# A minibinder for the strand face of a Nocardiaceae epoxide hydrolase domain

A phenylalanine sits in the middle of this site, on a face of β-strands where glycines and alanines lie among larger side chains. The target is a limonene-1,2-epoxide hydrolase domain-containing protein from Nocardiaceae, and the sequence may represent just one domain. The binder is a helical minibinder of 77 residues.

Target sequence: MVSPSNDKEQFVLDFFKGMGPDLESFKKTYRESLAEDVEWESVGFDHHPNLEDSLKYLDTLAEQTGMAYCDINVINIGSAGDLVFTERVDTMYRSDGSKIMDFRVAGVLEVRDGKIHRYTDYLDSLGTATQLQSLAQEMGHGAVGA

Starting binder: MQELIDAFERAVAGYSDPRNRRRAQELFQELIRRIKAIPDPERRRELYGRVLDILLASGIFTQEIIIWILQILNNMR

A model of the two together, with the target as the first chain:
Amino acid sequence: MVSPSNDKEQFVLDFFKGMGPDLESFKKTYRESLAEDVEWESVGFDHHPNLEDSLKYLDTLAEQTGMAYCDINVINIGSAGDLVFTERVDTMYRSDGSKIMDFRVAGVLEVRDGKIHRYTDYLDSLGTATQLQSLAQEMGHGAVGA
Amino acid sequence: MQELIDAFERAVAGYSDPRNRRRAQELFQELIRRIKAIPDPERRRELYGRVLDILLASGIFTQEIIIWILQILNNMR
Repeated sequence: MVSPSNDKEQFVLDFFKGMGPDLESFKKTYRESLAEDVEWESVGFDHHPNLEDSLKYLDTLAEQTGMAYCDINVINIGSAGDLVFTERVDTMYRSDGSKIMDFRVAGVLEVRDGKIHRYTDYLDSLGTATQLQSLAQEMGHGAVGA
Repeated sequence: MQELIDAFERAVAGYSDPRNRRRAQELFQELIRRIKAIPDPERRRELYGRVLDILLASGIFTQEIIIWILQILNNMR
């Protein structure tokens, strides 16, 4: 169990706890926590340059995979200035509680003015990246070379 | 110690080059090993802070760099 060292770390932990329990709550958390001009990126897979596009992507993911919520298991958290760093295992679930997939993530979030302005994920295995590429292709997203 | 920190800074500055990346990896491991062996906790925290400053100032974030940053932050607690 990780303990936050400051308010920015706590804000990020609370953000991750708000990725459910259903899609409407997930999207509400994004609306309340992400800046209008946030950069949300999974490096090598997708990039959403604002809140509107981020919300559209959640809808697309739900339609194409059945995703309703995520369980974000934070293994380690730390911060310097406005940047919050995390090591996590993220699991995507359907509304009936069945698992879609999980993956190990290292991430950086920029927290300032009470909002997240940058949310960048780096995946830690080729197998996870391959699964994301397969899902992206099934949903109509282009594959990124590796 | 200062020579290792200077070499690490140079290797991190060129992190996109695989040779510099490998050298940064080796130097990071050596720095952590040496700093952990210092008995004075205030001195350890100071040196960890210098390594952290190098990583943050680089502007380069990758999975490996983020994990290094988290290791440093944990050791400074």

All structures here, and all verdicts on whether a mutation helps or harms binding, are computed rather than measured.

That phenylalanine is the target's Phe85. In the starting model it is surrounded by the binder's Leu56 from helix 3, Phe61 from the following loop, and Ile66, Ile69 and Leu70 from helix 4. Each round mutates the baseline, meaning the best design so far.

## Helix 4 across the strands

Round 1 combines Q63W and L70I, which may render the binder less potent than the baseline, by prediction. Originally the binder's Gln63 rests against the target's Ala106, and its Leu70 against Asn76, Ile77, Phe85 and Thr86. The variant docks differently: Trp63 meets the target's Phe45, Phe103 and Leu123 and hydrogen-bonds to Tyr57, while Ile70 lies by Met101. These contacts replace the original ones, and neither mutation can be blamed alone.

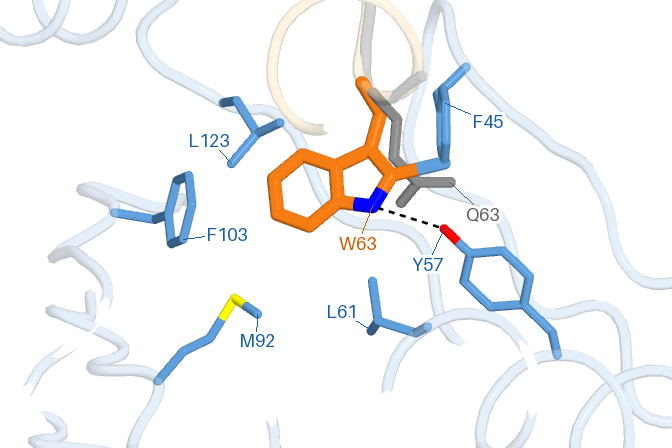
Q63W near the target's Phe45, Tyr57, Phe103 and Leu123, with the old binder overlaid on the new pose; in close-ups the old side chain is gray, the new one orange and target residues blue. These views use one predicted model apiece and draw its polar contacts as dashes; the text goes by what most predictions agree on, which may be fewer bonds.

In round 2, Q63Y makes predicted binding weaker. The model cannot place the variant reliably, so there are no new contacts to read. A rigid aromatic ring may fit poorly where the flexible glutamine lies over the target's Ala106.

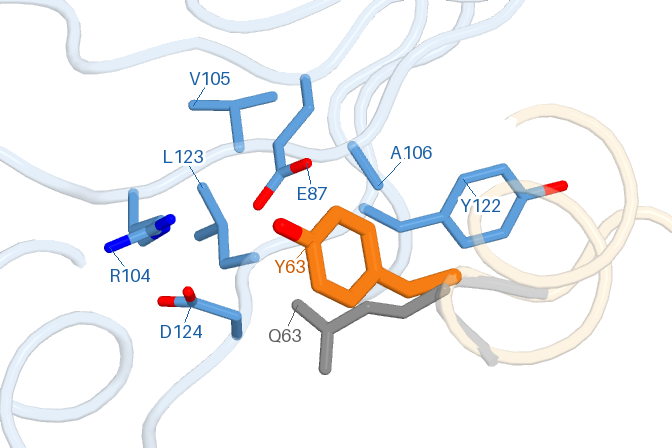
Q63Y overlaid on the earlier pose, near the target's Arg104, Ala106 and Tyr122.

Round 3 tests N74A, and computed binding strength seems lower than for the baseline. The binder's Asn74, late in helix 4, only grazes the target's Asn76, yet the alanine variant has no dependable docking. So light a contact does not explain the loss well, though the polar amide may matter.

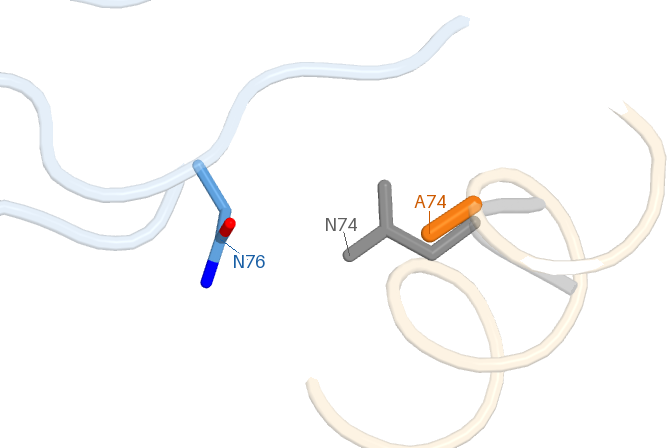
N74A beside the target's Asn76.

With L70F in round 4, predicted binding deteriorates sharply. The binder's Leu70 bridges the target strands carrying Ile77 and Phe85, and with phenylalanine there the placement becomes uncertain. Both side chains are hydrophobic, which suggests that size or shape is the problem.

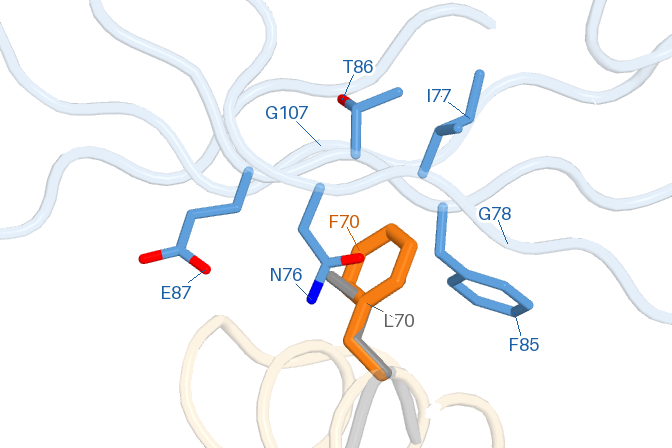
L70F overlaid on the earlier pose, among the target's Asn76, Ile77, Gly78, Phe85 and Thr86.

Round 5 brings I66V, whose modelled hold on the target is much looser than the baseline's. The binder's Ile66 reaches the target's Ala106 and Gly107, between the rings of Phe85 and Tyr122. Valine is just one carbon smaller, but no trustworthy complex emerges. Glycine offers no side chain, so the binder probably has to fill this hollow itself.

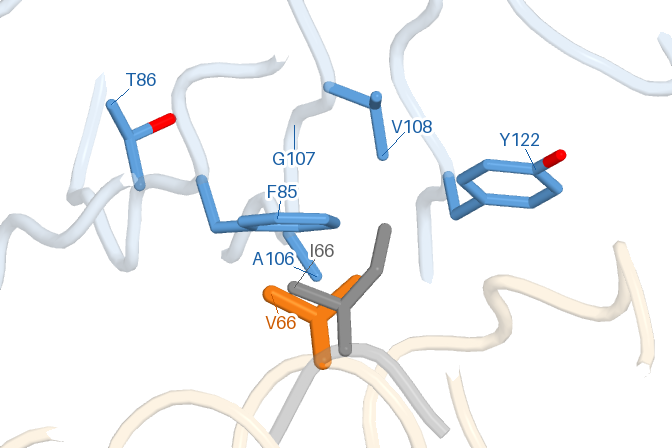
I66V with the target's Phe85, Ala106, Gly107 and Tyr122.

## The two ends of helix 4

Round 6 introduces F61Y in the loop before helix 4, which may render the binder more potent, by prediction. The binder's Phe61 touches the target's Leu83, Phe85 and Tyr122, and its backbone hydrogen-bonds to Tyr122. Tyr61 keeps both aromatic neighbors but gives up Leu83 and that bond, while the binder's Gln63 gains a hydrogen bond to the Tyr122 backbone. The new hydroxyl has no evident partner, so the benefit may come from reseating the loop. F61Y joins the baseline.

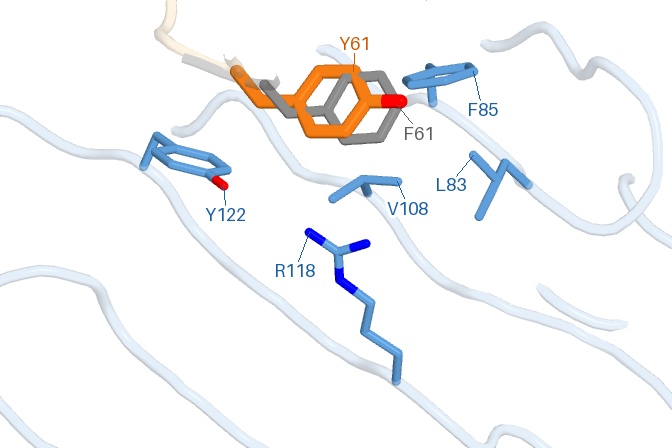
F61Y with the target's Leu83, Phe85, Val108 and Tyr122.

In round 7, pairing L70I with L73A makes predicted binding weaker. Ile70 keeps the target's Asn76, Phe85 and Thr86 and picks up Gly78, but loses Ile77 and Glu87, which Leu70 reaches in this baseline. The binder's Leu73 covers the target's Gly78 and Ser79, whereas Ala73 only brushes Ser79.

Nearby, the binder's Asn74 moves its hydrogen bond from the target's Asn76 to the Ile77 backbone. The binder's Arg77 leaves that backbone to bond with the target's Ser79 and touch Ser5. The rearrangement apparently cannot offset the thinner hydrophobic cover.

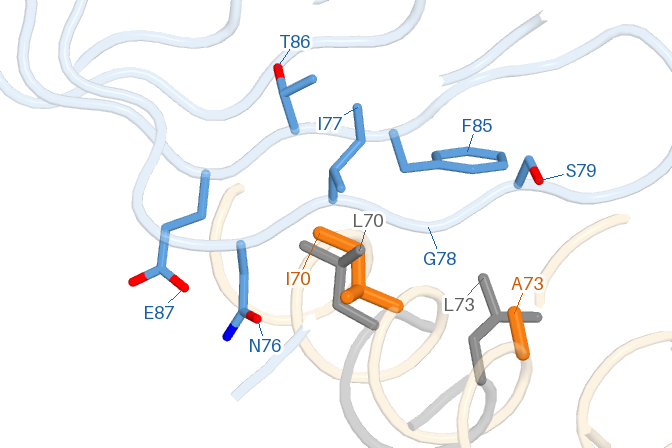
L70I and L73A over the target's Ile77, Gly78, Ser79, Phe85 and Glu87.

For N74L in round 8, computed binding strength seems far lower than for the baseline. The binder's Asn74 now hydrogen-bonds to the target's Asn76, which leucine's side chain cannot do, and the variant finds no reliable position. Together with N74A, this suggests that the position needs polarity, since neither a small nor a large nonpolar side chain serves.

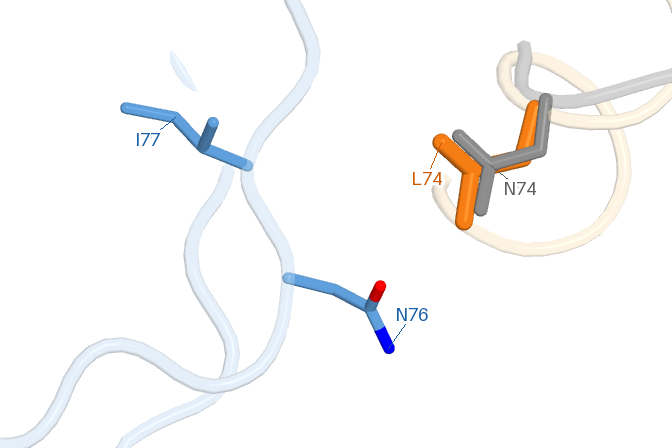
N74L beside the target's Asn76 and Ile77.

## Glu87 and the center of the face

Round 9 pairs Q29D with I67H, and predicted binding improves. Position 29, in the binder's helix 2, has no lasting contact with the target as either residue. In helix 4, Ile67 leans against the target's Glu87, and His67 keeps that contact while adding a hydrogen bond. The binder's Arg77 loses its bond to the target's Ile77 backbone. Giving a carboxylate a polar partner is the likelier source of the gain, but neither mutation is tested alone. Both enter the baseline.

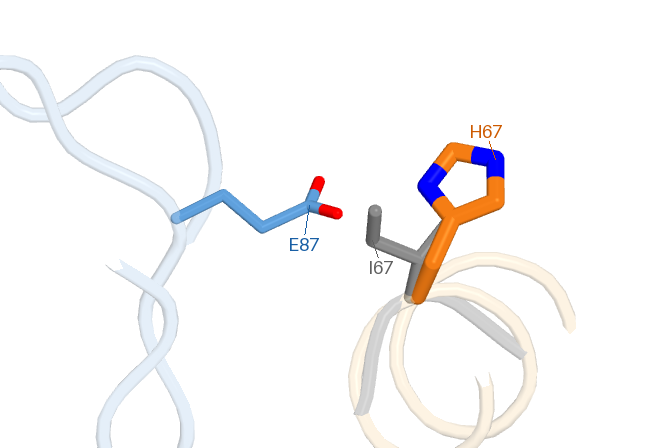
I67H beside the target's Glu87.

Round 10 tests Q63L, and the modelled hold on the target is much looser. In this baseline the binder's Gln63 hydrogen-bonds to the backbones of the target's Arg104 and Tyr122 while lying against Ala106 and Tyr122. Leucine has similar bulk but no amide, and its complex is not resolved with confidence. A slender polar side chain appears to suit this exposed backbone, consistent with the tyrosine and tryptophan results.

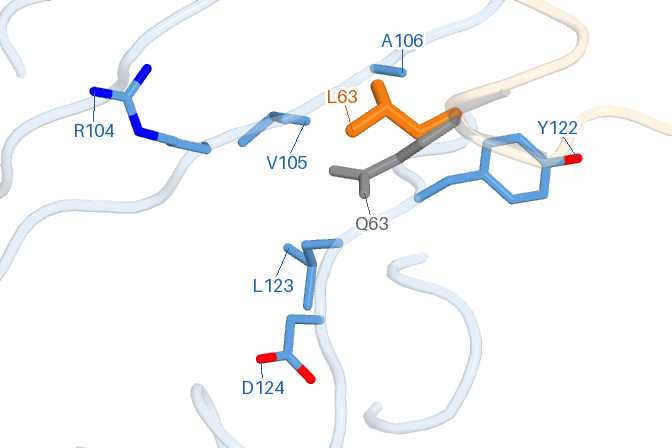
Q63L overlaid on the earlier pose, near the target's Arg104, Ala106 and Tyr122.

H67A and L70A, together in round 11, may render the binder far less potent, by prediction. They remove both His67's hydrogen bond to the target's Glu87 and the leucine that now spans Ile77, Gly78, Phe85, Thr86 and Glu87. The docking becomes uncertain, and the cost cannot be divided between them.

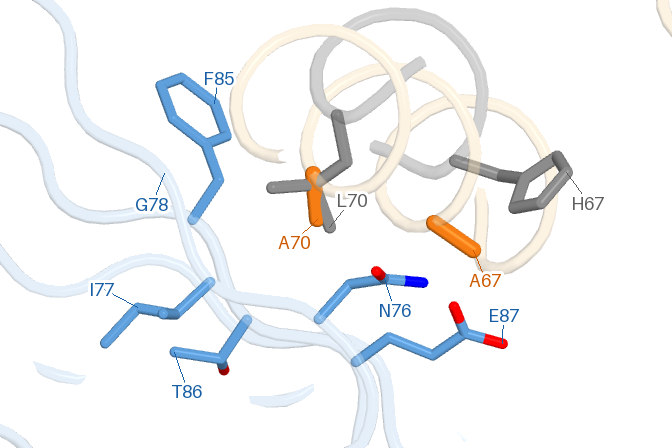
H67A and L70A over the target's Ile77, Gly78, Phe85 and Glu87.

In round 12, L70H makes predicted binding much weaker, leaving no dependable arrangement of the two chains. The binder's position 70 borders the target's Glu87 just as position 67 does, but it also covers Phe85 and the neighboring strand. A flat, polar ring probably matches that surface poorly.

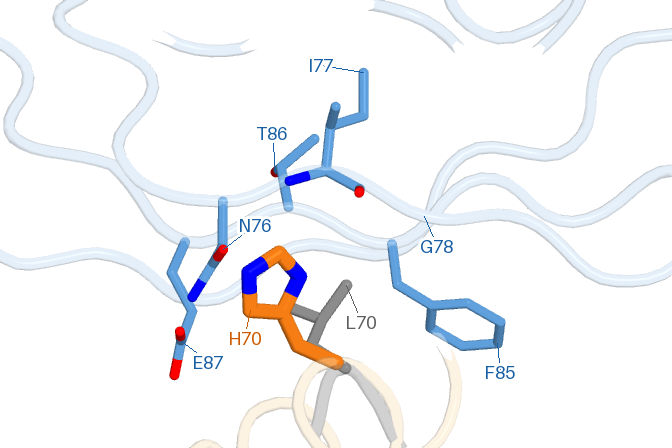
L70H overlaid on the earlier pose, among the target's Ile77, Gly78, Phe85 and Glu87.

Round 13 combines I66L and L73N, and computed binding strength seems far below the baseline's. Leucine moves the branch point of the side chain that fills the hollow at the target's Gly107, while asparagine puts an amide where Leu73 covers the target's Gly78 and Ser79. With no reliable model of the complex, either or both could be responsible.

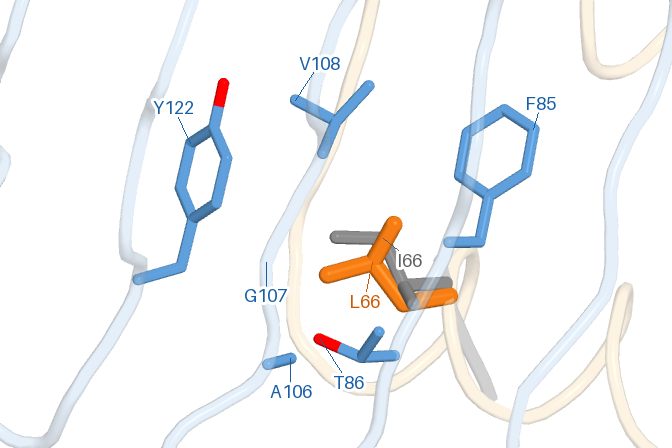
I66L overlaid on the earlier pose, near the target's Phe85, Ala106, Gly107 and Tyr122.

## The loop, helix 3 and the rim of Phe85

With Y61F and L70A in round 14, predicted binding deteriorates. The baseline's Tyr61 lies against the target's Phe85, Val108 and Tyr122. The variant settles elsewhere, with Phe61 by the target's Ala129 and Ala70 by Met101. Phenylalanine supports the original docking in the starting design, so losing Leu70 is the more plausible cause of the move, though this pair does not isolate it.

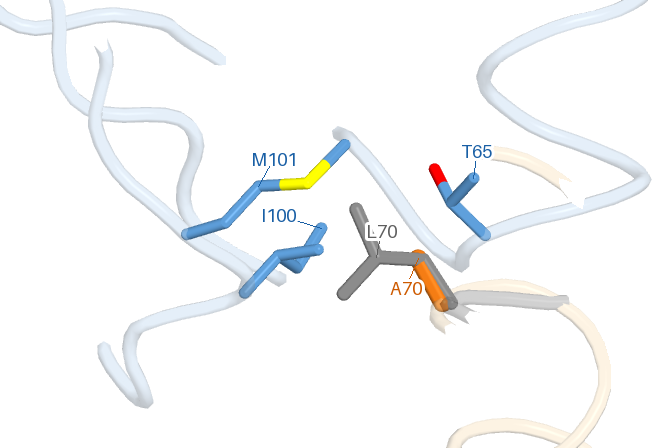
L70A near the target's Thr65, Ile100 and Met101, with the old binder overlaid on the new pose.

Round 15 pairs Y61H with L70I, and the modelled hold is much looser than the baseline's. His61 touches and hydrogen-bonds to the target's Tyr122 but no longer reaches Phe85 or Val108. Ile70 keeps the target's Phe85, Thr86 and Glu87 but trades Ile77 and Gly78 for Asn76, and the binder's Gln63 stops resting against Tyr122. The new hydrogen bond seems a poor exchange for the lost packing.

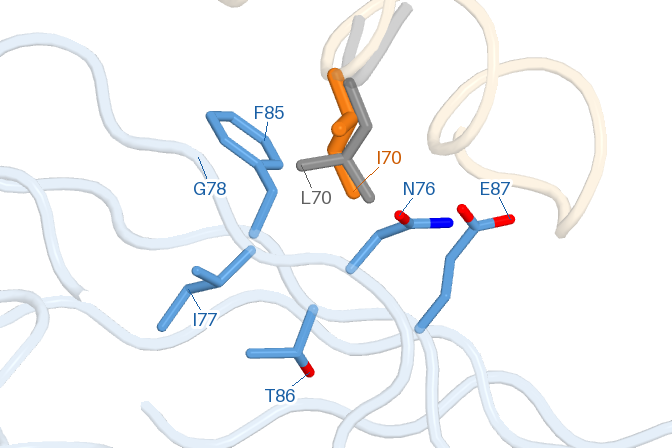
L70I with the target's Asn76, Ile77, Gly78, Phe85 and Glu87.

L52A and Q71R, in round 16, may render the binder less potent, by prediction. Neither position 52 in helix 3 nor position 71 in helix 4 engages the target consistently, before or after, and the binder's Leu56 even gains contact with the target's Ala80. The contacts do not explain the decline, and an effect on the binder's own fold is only a possibility.

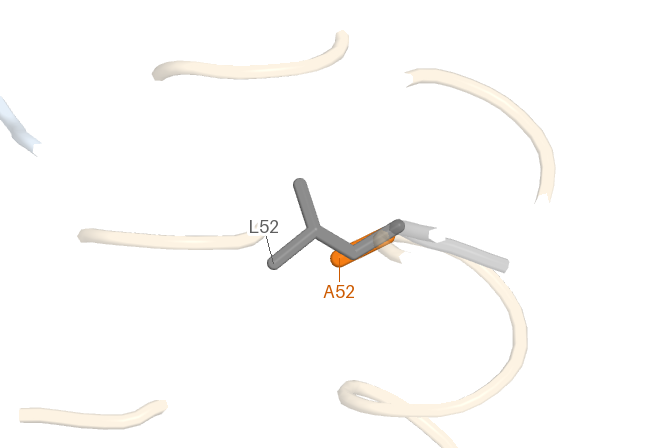
L52A, with no target residue close enough to be drawn.

In round 17, Y61D with L73A makes predicted binding much weaker, and the binder cannot be placed with confidence. Aspartate puts a short, charged side chain where Tyr61 meets the target's Phe85, Val108 and Tyr122, and alanine withdraws cover from Gly78 and Ser79. Stripping both ends of the hydrophobic patch probably accounts for the loss.

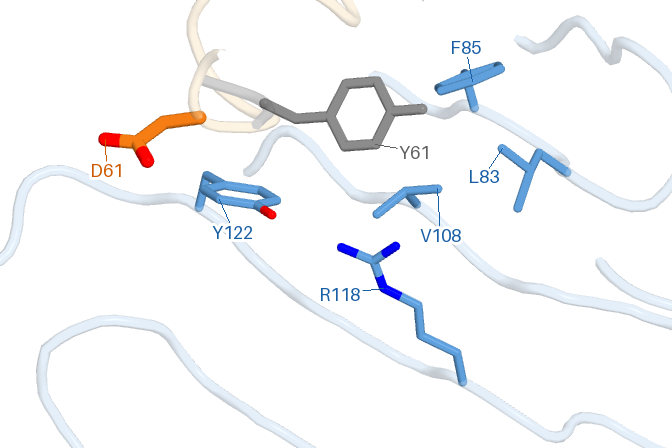
Y61D overlaid on the earlier pose, near the target's Phe85, Val108, Arg118 and Tyr122.

For L70Y in round 18, computed binding strength seems far lower than for the baseline, again without a trustworthy docking. Phenylalanine, histidine and tyrosine each fare badly as single mutations here. The space over the target's Gly78 and Phe85 appears to suit a branched aliphatic side chain better than a ring, polar or not.

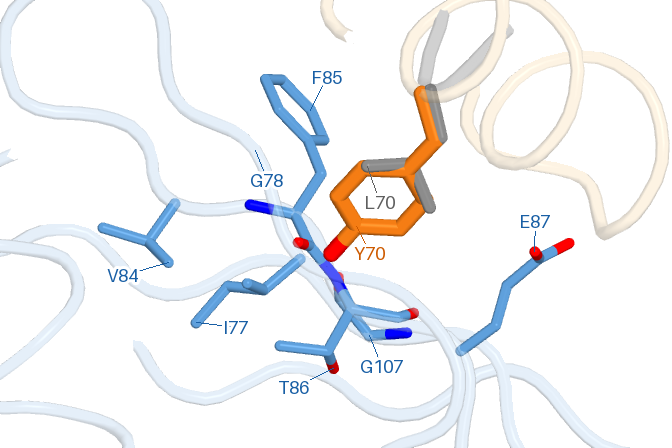
L70Y overlaid on the earlier pose, among the target's Ile77, Gly78, Phe85 and Glu87.

With L56K in round 19, predicted binding deteriorates. The binder's Leu56 flanks the target's Phe85, whereas Lys56 touches Ala80 instead. The binder's Arg77 regains its hydrogen bond to the target's Ile77 backbone, but that apparently does not repay the lost hydrophobic contact.

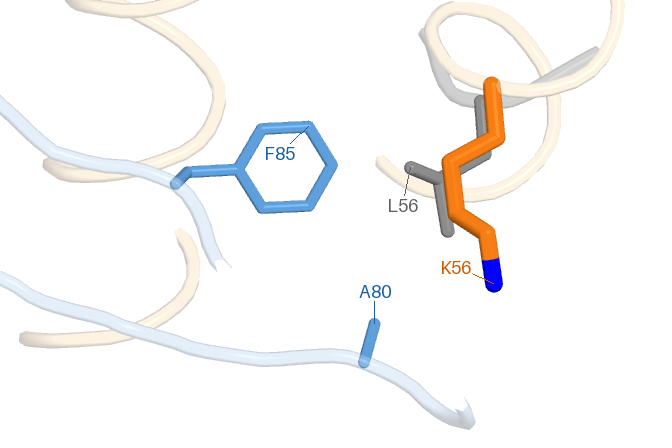
L56K with the target's Ala80 and Phe85.

## What the target asks of a binder

The best design is the one from round 9, carrying Q29D, F61Y and I67H. It is predicted to bind far better than the starting design, with a confidently modelled interface.

Final binder: MQELIDAFERAVAGYSDPRNRRRAQELFDELIRRIKAIPDPERRRELYGRVLDILLASGIYTQEIIHWILQILNNMR

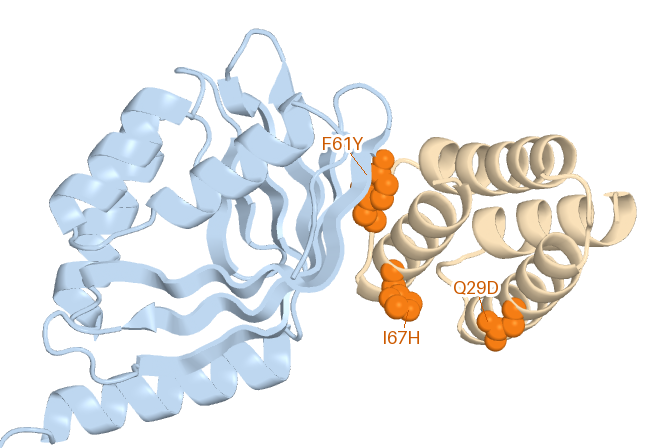
The final complex, with the target pale blue, the binder pale orange and the side chains that differ from the start as orange spheres.

The predictions favor hydrophobic cover around the target's Phe85, supplied by the binder's Leu56, Tyr61, Ile66, Ile69 and Leu70. Shape matters most clearly at position 66, where isoleucine outperforms valine over the target's Gly107, and at position 70, where leucine outperforms every ring tried. Position 61 does best with tyrosine, lying against the target's Phe85, Val108 and Tyr122. The binder's Leu73 extends the cover to Gly78 and Ser79, although it is only mutated in pairs, and Ile69 is untested.

Around this patch, the predictions favor polar partners: the binder's Gln63 for the target's Arg104 and Tyr122 backbones, His67 for Glu87, and Asn74 near Asn76. In the final model the binder's Arg77 also hydrogen-bonds to the target's Ser5 and forms a salt bridge with Glu9, though its contacts vary between designs and it is never mutated.

The predictions argue against rings at binder positions 63 and 70, nonpolar replacements at 63 and 74, a shorter side chain at 66, and charged residues in place of those that flank the target's Phe85.